# Side chains at the interface of a minibinder and a response regulator

A phenylalanine ring, with a methionine beside it, marks one end of a largely helical site on the target, a DNA-binding response regulator from Methyloversatilis.

Target sequence: MEKGAHRTRRPLLLVIEPDFMVRRTIALVARDLDIADVHETSGSDAAASLLATASYDGVLVCIDDRGYALIEQLRSGRTLCSARTPLAVTMSSCGVEDVQRLRDLGIDHVLLRPFKVKAVLQALQMLSRARVDNAV

Starting minibinder, 73 residues: MSEAQEAYRRYLEDGDPEAERQLALRAFRLLAQSLREDLGMSDEDVREILAEKLEDLGGEDDEEFELEEVLAR

Folding the sequences together gives this model.
Amino acid sequence: MEKGAHRTRRPLLLVIEPDFMVRRTIALVARDLDIADVHETSGSDAAASLLATASYDGVLVCIDDRGYALIEQLRSGRTLCSARTPLAVTMSSCGVEDVQRLRDLGIDHVLLRPFKVKAVLQALQMLSRARVDNAV
Amino acid sequence: MSEAQEAYRRYLEDGDPEAERQLALRAFRLLAQSLREDLGMSDEDVREILAEKLEDLGGEDDEEFELEEVLAR
């Protein structure tokens, strides 16, 4: 019955999204579906401050607002998050150079604007996925 | 477990397209409710914002929602 549905503490996600309506929608969906608790912020600078004071189970980063620098900080272990913390990114456009850079940084979930609620659900699933242990 | 949480499980486990549609519709309804209740916006302003956001968050062509569907309780 509960195989794969582990009864751990609810994941805590950081959602960095400048568009208030998009950001609010993501947070509302995550909370309503009991997927995760969400901290919201509008930009990478404010996010850096939050990352200095809390550890997150997943982070949604907006590349358009200096997100690459933040991802590099996360991957280098210079935050309270694990260097392997699940990361998803949003971006307005994705060229060949972006694909390579995102791959090098260990990002394999990208939401290109405009993105559907389907993409939000997929990102939330990826970001909130905890490794299933034998027992909790 | 709510009906929405069950739809989410069916979406994740089975890829159920009806569950996917219901979850997307629910997301827009939650936004509409938050704009009205948390931000105190008028019905007219919510309608205008949602019309724009349905296009933005709708993404590709294979999911369409009528504004009245979203605004219905």
């Amino acid at each position: 019955m509960e195989k794969g549905a582990h009864r751990t503490r609810r994941p805590l996600l950081l959602v960095i999204e400048p568009d208030f309506m998009v950001r609010r929608t993501i947070a509302l969906v995550a909370r309503d579906l009991d997927i995760a608790d969400v901290h919201e912020t509008s930009g990478s600078d404010a996010a850096a401050s939050l990352l200095a004071t809390a550890s997150y189970d997943g982070v949604l980063v907006c590349i358009d607002d200096r997100g690459y620098a933040l991802i590099e900080q996360l991957r280098s272990g210079r935050t309270l998050c694990s260097a392997r913390t699940p990361l998803a990114v949003t971006m307005s456009s994705c060229g060949v150079e972006d694909v390579q850079r995102l791959r090098d940084l260990g990002i394999d979930h990208v939401l290109l604007r405009p993105f559907k609620v389907k993409a939000v659900l997929q990102a939330l699933q990826m970001l909130s996925r905890a490794r299933v242990d034998n027992a909790v | 477990m709510s009906e929405a949480q069950e739809a989410y499980r069916r979406y994740l486990e089975d890829g159920d397209p009806e569950a996917e549609r219901q979850l997307a519709l629910r997301a827009f309804r939650l936004l509409a409710q938050s704009l009205r209740e948390d931000l105190g916006m008028s019905d007219e302003d919510v309608r205008e914002i949602l019309a724009e956001k349905l296009e933005d968050l709708g993404g590709e062509d294979d999911e369409e929602f009528e504004l009245e569907e979203v605004l219905a309780r």

All structures and binding outcomes here are computational predictions, and none has been measured. Every replacement is made in the binder. Each variant is built on and compared with the baseline, the best design so far.

## The third helix and the ends of the site

Is L57P predicted to weaken binding?

No, predicted binding looks unaffected, and the baseline stays. In the binder's third helix, L57 rests against target V22 and makes a backbone hydrogen bond with target V117. Proline, which has no backbone NH, keeps no lasting contact. The contacts do not explain why this loss is tolerated.

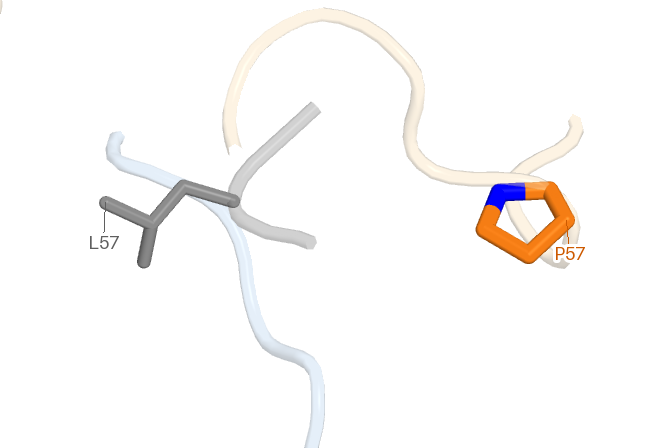
L57P, with the old binder laid onto the new pose, shows the old side chain in gray and the new in orange, with no target residue (blue in close-ups) near enough to draw. Only one of the repeated predictions is pictured each time, with dashes for its possible hydrogen bonds; the discussion ignores those that don't recur across predictions.

Would you class Y11F/L57N as affinity-enhancing, affinity-reducing or neutral in the model?

Strongly affinity-enhancing in the model, and it becomes the baseline. In the first helix, binder F11 keeps tyrosine's contact with target L121 and adds target K118 and Q122. Binder N57 leaves target V22 and hydrogen-bonds with target K116 and the V117 backbone. A small amide plausibly suits this exposed backbone, but neither replacement is tested alone.

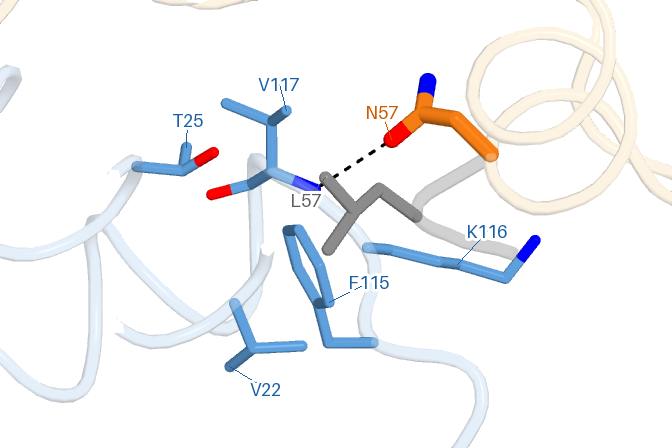
L57N is shown with target V22, T25, F115, K116 and V117.

Does L39V strengthen or weaken the modelled complex?

It is predicted to do neither, so L39 stays. Leucine and valine both meet target F20 from the binder's second helix, suggesting that a smaller nonpolar side chain suffices beside this ring.

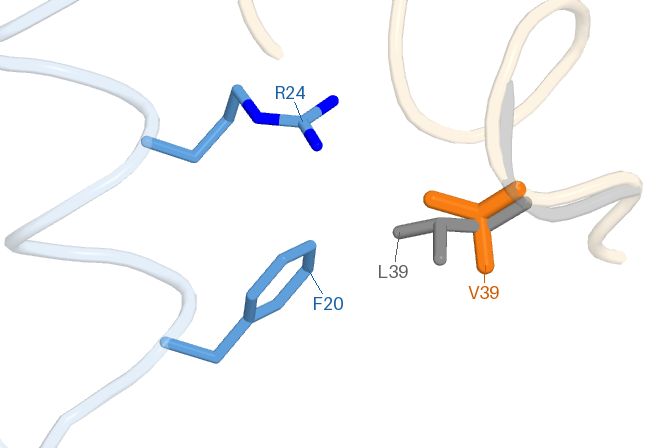
L39V is shown with target F20 and R24.

Is L12F/N57D expected to weaken binding?

Yes, predicted binding is far weaker, and the pair is dropped. Binder F12 reaches beyond target Q125 to L121 and Q122, but binder Y8 loses its hydrogen bonds to the target backbone. Binder D57 also loses the bonds asparagine made. Crowding by the ring or aspartate's lack of a side-chain donor could be responsible.

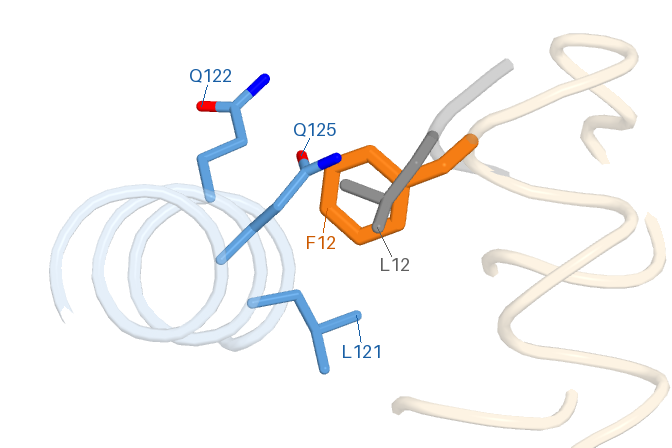
L12F is shown with target L121, Q122 and Q125.

Is A4E/G58D predicted to be affinity-enhancing, affinity-reducing or neutral?

Neutral by prediction, and neither is kept. Before and after, binder position 4 only grazes target L33, and loop position 58 only grazes target K116. Binder E63 gains a hydrogen bond to the target V117 backbone as binder N57 loses its own, perhaps an even trade.

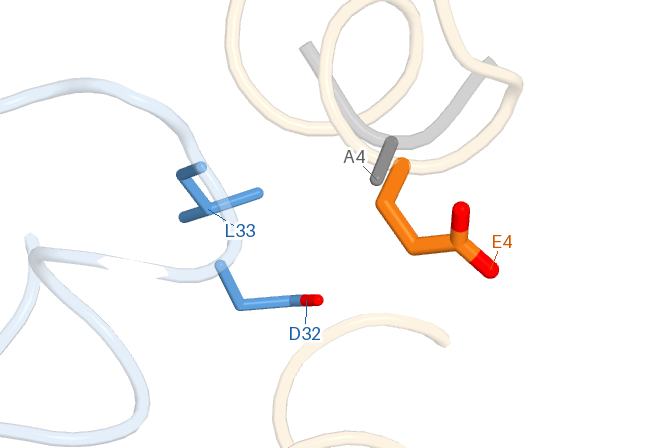
A4E is shown with target D32 and L33.

## The helical face

Does S34H strengthen or weaken the predicted complex?

It strengthens the predicted complex and joins the baseline. Like serine, this second-helix histidine hydrogen-bonds to target R24 and touches target L28, but it also lies against the arginine. The ring probably helps by adding packing while preserving the polar link.

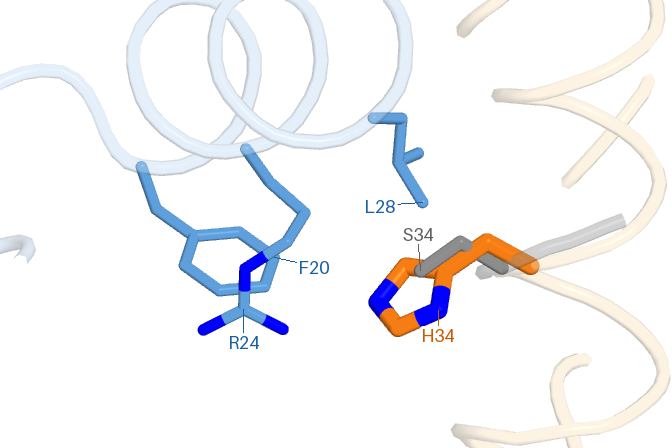
S34H is shown with target F20, R24 and L28.

Does Y8I/L12W/I49F weaken computed binding?

Yes, computed binding falls sharply, and the baseline stands. Binder Y8 nestles against target L33, I35 and L121 and hydrogen-bonds to the target backbone, whereas isoleucine hardly reaches them. Binder W12 picks up target I35 and the L121 backbone, and binder F49 still meets target M21. Losing the tyrosine is a plausible cause, though not an isolated one.

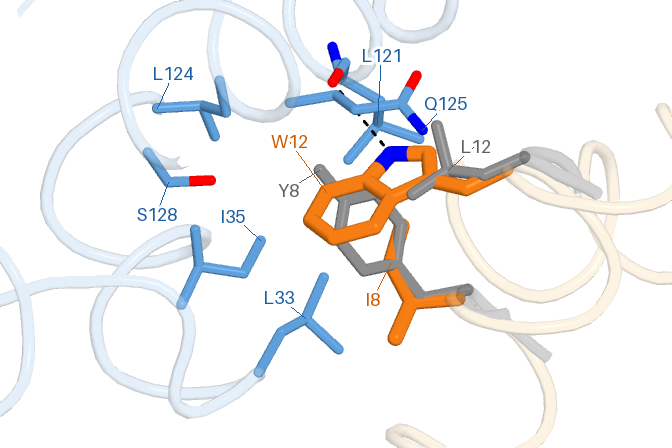
Y8I and L12W are shown with target L33, I35, L121, L124, Q125 and S128.

How would you classify the predicted effect of E20Q/R26Y/A27Y on affinity?

Strongly affinity-reducing by prediction, so all three second-helix replacements are dropped. Binder Q20 still touches target K118, while binder Y26 trades a salt bridge with target D32 for a hydrogen bond. Binder Y27 extends beyond target V117 to T25 and V29, and its bulk may shift the helices, since binder Y8 loses hold of target L121.

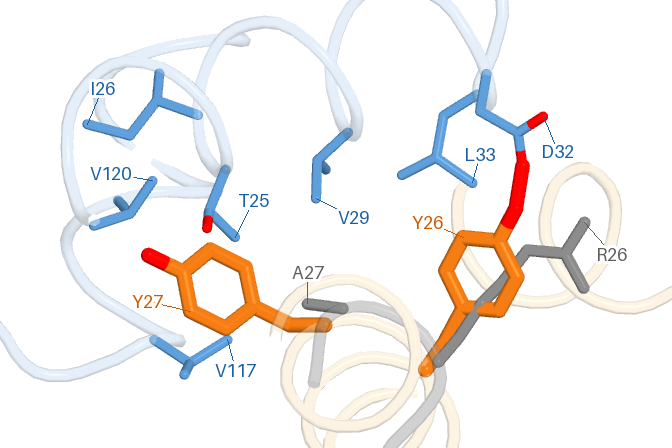
A27Y and R26Y are shown with target T25, I26, V29, D32, L33, V117 and V120.

Does F28H/K53F/R73Q strengthen or weaken the modelled complex?

It strengthens the modelled complex and becomes the baseline. In the third helix, binder F53 gives up lysine's salt bridge with target D19 and covers target V22 as well as M21. Binder H28 largely withdraws from target V117, position 73 stays off the interface, and binder N57 loses hydrogen bonds. Covering the nonpolar patch may outweigh these losses, but the credit cannot be separated.

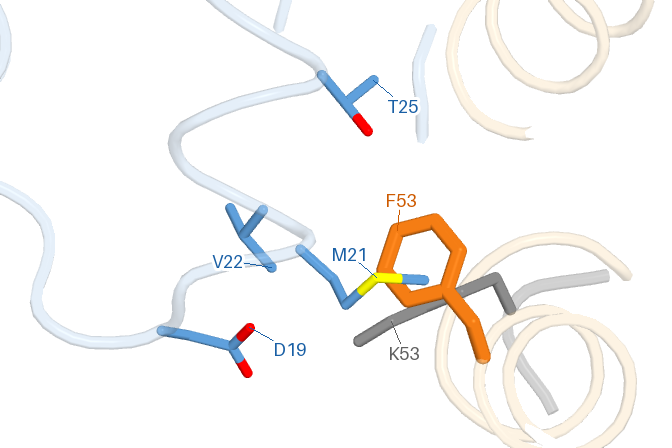
K53F is shown with target D19, M21, V22 and T25.

## The binder's tail and the target's methionine patch

Is D56E/E60A/E63S predicted to weaken binding?

No, predicted binding is about the same, and the baseline stays. The original acidic residues, in the third helix and the tail after it, only brush target P114, K116 and V117, so there is probably little to lose.

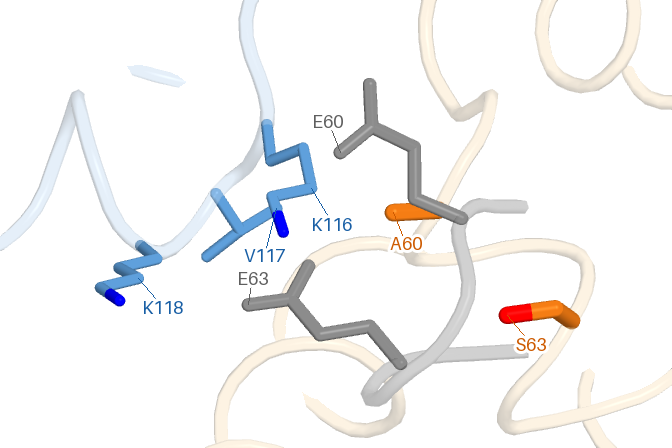
E60A and E63S are shown with target K116, V117 and K118.

In the model, is Q5H/L39D/E60W affinity-enhancing, affinity-reducing or neutral?

Affinity-reducing in the model, and it is set aside. Binder H5 keeps the hydrogen bond to the target L33 backbone, and binder W60 gains broad contact with target V22, T25, F115, V117 and V120. Binder D39, however, nearly loses target F20. A charge beside that nonpolar ring may cost more than the tryptophan adds.

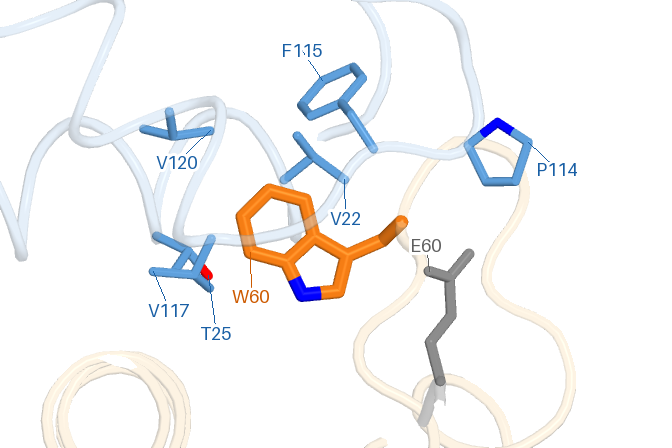
E60W, with the old binder laid onto the new pose, is shown with target V22, T25, P114, F115, V117 and V120.

Does L31Y/L39R strengthen or weaken the computed complex?

It weakens the computed complex, so both second-helix leucines stay. Binder Y31 spreads from target M21 to F20 and R24, while binder L35 and I49 lose that methionine. Binder R39 still meets target F20 but brings a charge. Either crowding or charge could matter.

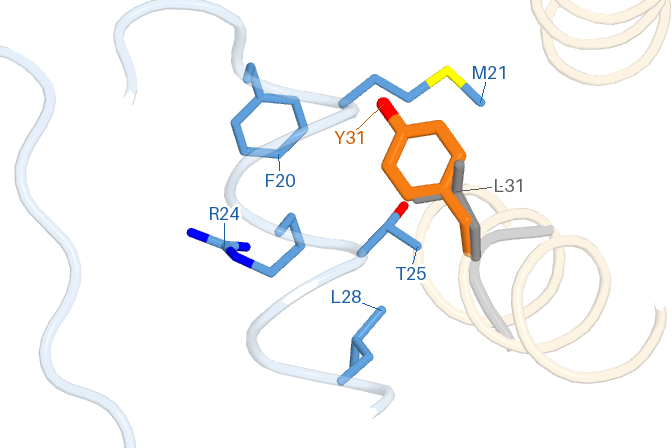
L31Y is shown with target F20, M21, R24, T25 and L28.

Is I49A/D61A/E66T expected to weaken binding?

No, it strengthens predicted binding and is carried forward. Binder A49, in the third helix, retreats from target M21, while binder F53 gains target T25. Neither tail position holds the target before or after. The smaller side chain may let the ring settle, although removing tail charges could also contribute.

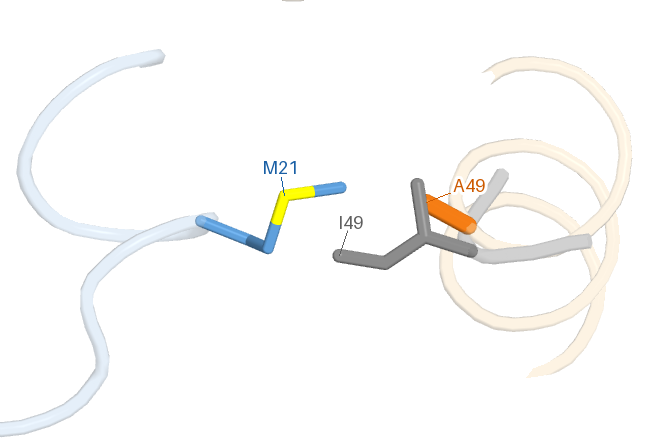
I49A is shown with target M21.

Would you class D56E alone as enhancing, reducing or neutral for predicted affinity?

Neutral for predicted affinity, and D56 stays. Aspartate only skims target P114, and the longer glutamate approaches the like charge of target D19 without evident cost.

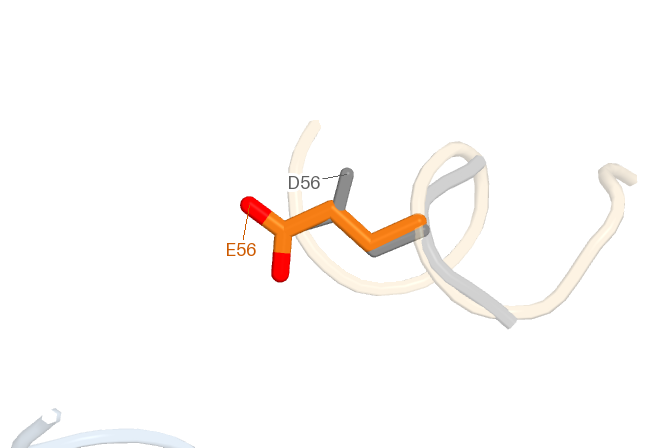
D56E is shown with no target residue near enough to draw.

## The centre and the charged rim

Does A24V strengthen or weaken the predicted complex?

It weakens the predicted complex and is dropped. Both side chains contact target V117 from the second helix, but with valine, binder F53 loses target T25. The space is probably too tight for a branched side chain.

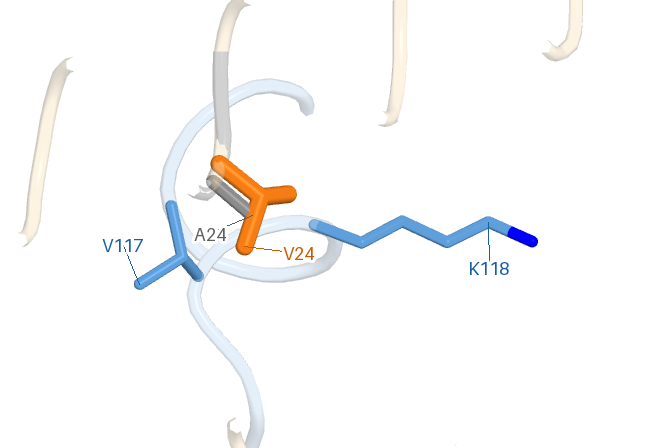
A24V is shown with target V117 and K118.

Does A27M/L39Q weaken modelled binding?

Yes, modelled binding is much weaker, and the baseline holds. Binder M27 reaches target T25 and V29, as tyrosine does, while binder Q39 puts a polar group on target F20. Binder E20 loses target K118, and binder F53 loses target T25. Bulk at position 27 is again suspect, though the glutamine may share the blame.

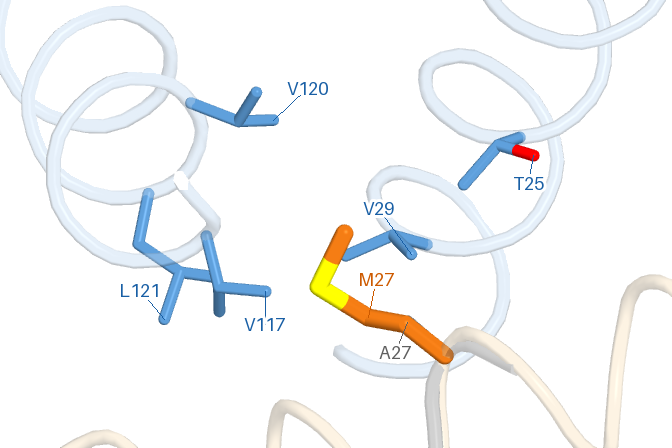
A27M is shown with target T25, V29, V117, V120 and L121.

Is Q5E/E20K/E63R computed to be affinity-enhancing, affinity-reducing or neutral?

Affinity-reducing as computed, and none is kept. Binder E5 loses glutamine's hydrogen bond to the target L33 backbone and sits near target D34. Binder K20 draws back from target K118, and binder R63 loses a faint contact with target K116. Repulsion between like charges could explain each change.

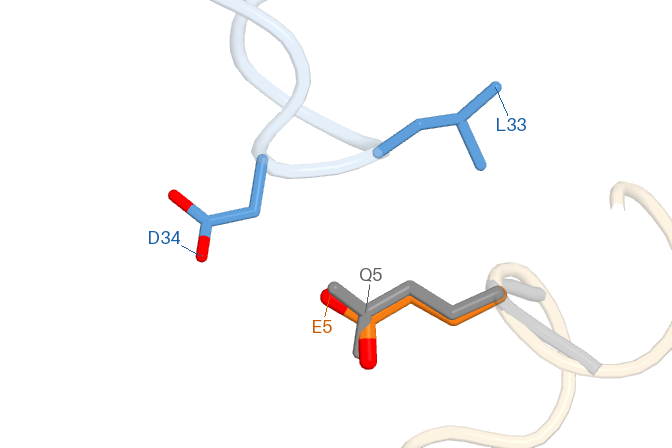
Q5E is shown with target L33 and D34.

Does D62G/E63T/T66S strengthen or weaken the modelled complex?

It is predicted to do neither, leaving the baseline unchanged. Glycine removes the salt bridge from binder D62 to target K116, and the other two positions have little contact to lose. New packing of binder A49 on target M21 and binder N57 on target K116 may compensate.

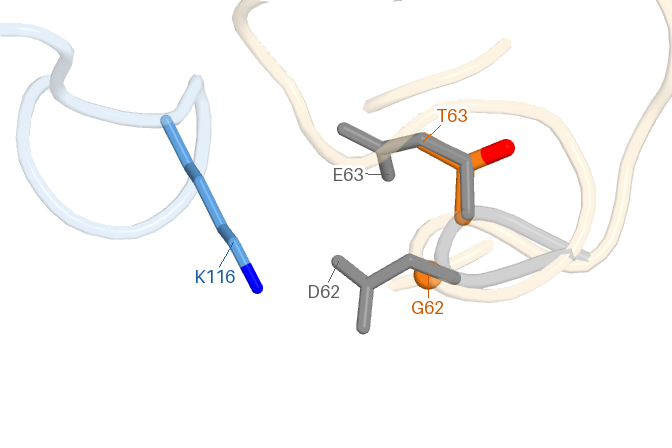
D62G and E63T are shown with target K116.

Is A24V/E60A predicted to weaken binding?

Yes, predicted binding weakens, and the pair is dropped. Binder position 60 has no lasting contact either way. Binder V24 meets target V117, and binder F53 again loses target T25. The match with A24V alone points to the valine.

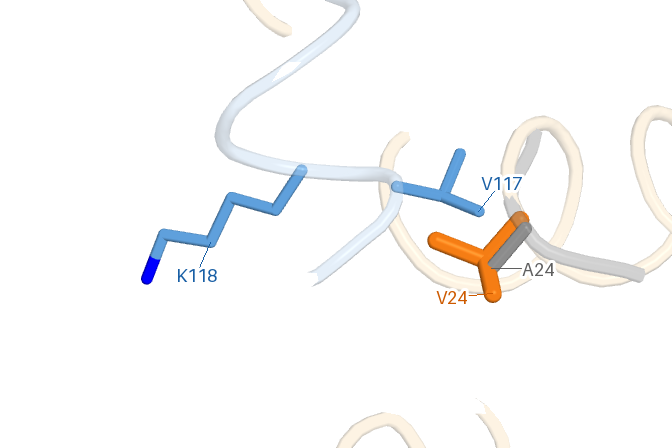
A24V is shown with target V117 and K118.

## The whole interface

The best design carries Y11F/F28H/S34H/I49A/K53F/L57N/D61A/E66T/R73Q. It is predicted to bind far better than the start, with a confidently modelled interface.

Final sequence: MSEAQEAYRRFLEDGDPEAERQLALRAHRLLAQHLREDLGMSDEDVREALAEFLEDNGGEADEEFTLEEVLAQ

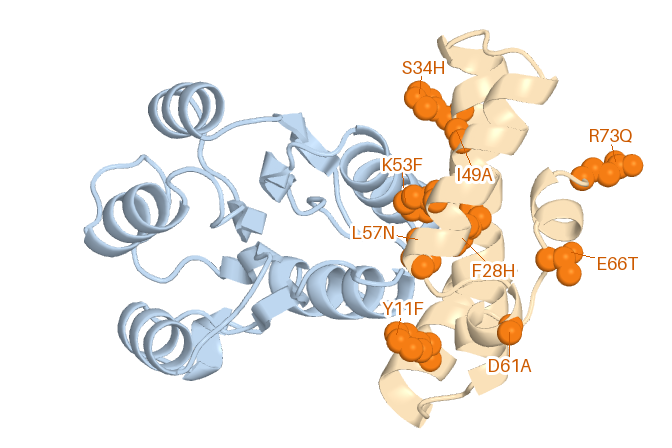
The final complex shows the target in pale blue and the binder in pale orange, with side chains that differ from the start as orange spheres.

In the binder's first helix, the predictions favor aromatic Y8 and F11 around target L121, with Y8 and Q5 hydrogen-bonding to the target backbone. In the second, they favor alanines at 24 and 27 against target V117, R26 opposite target D32, and H34 against target R24, the only gain traced to a single replacement. Binder L23 and L30 add nonpolar packing, while binder L31, L35, L39 and F53 cover the patch around target F20 and M21. A small amide at binder position 57 appears to suit the backbone at target V117.

The predictions disfavor extra bulk at binder position 24. On the less certain evidence of combined replacements, they also disfavor bulk at 12, 27 and 31, loss of Y8, polar or charged residues at 39, and like charges facing target D34 or K118. The tail tolerates many changes, and added contact alone is no guarantee of better predicted binding.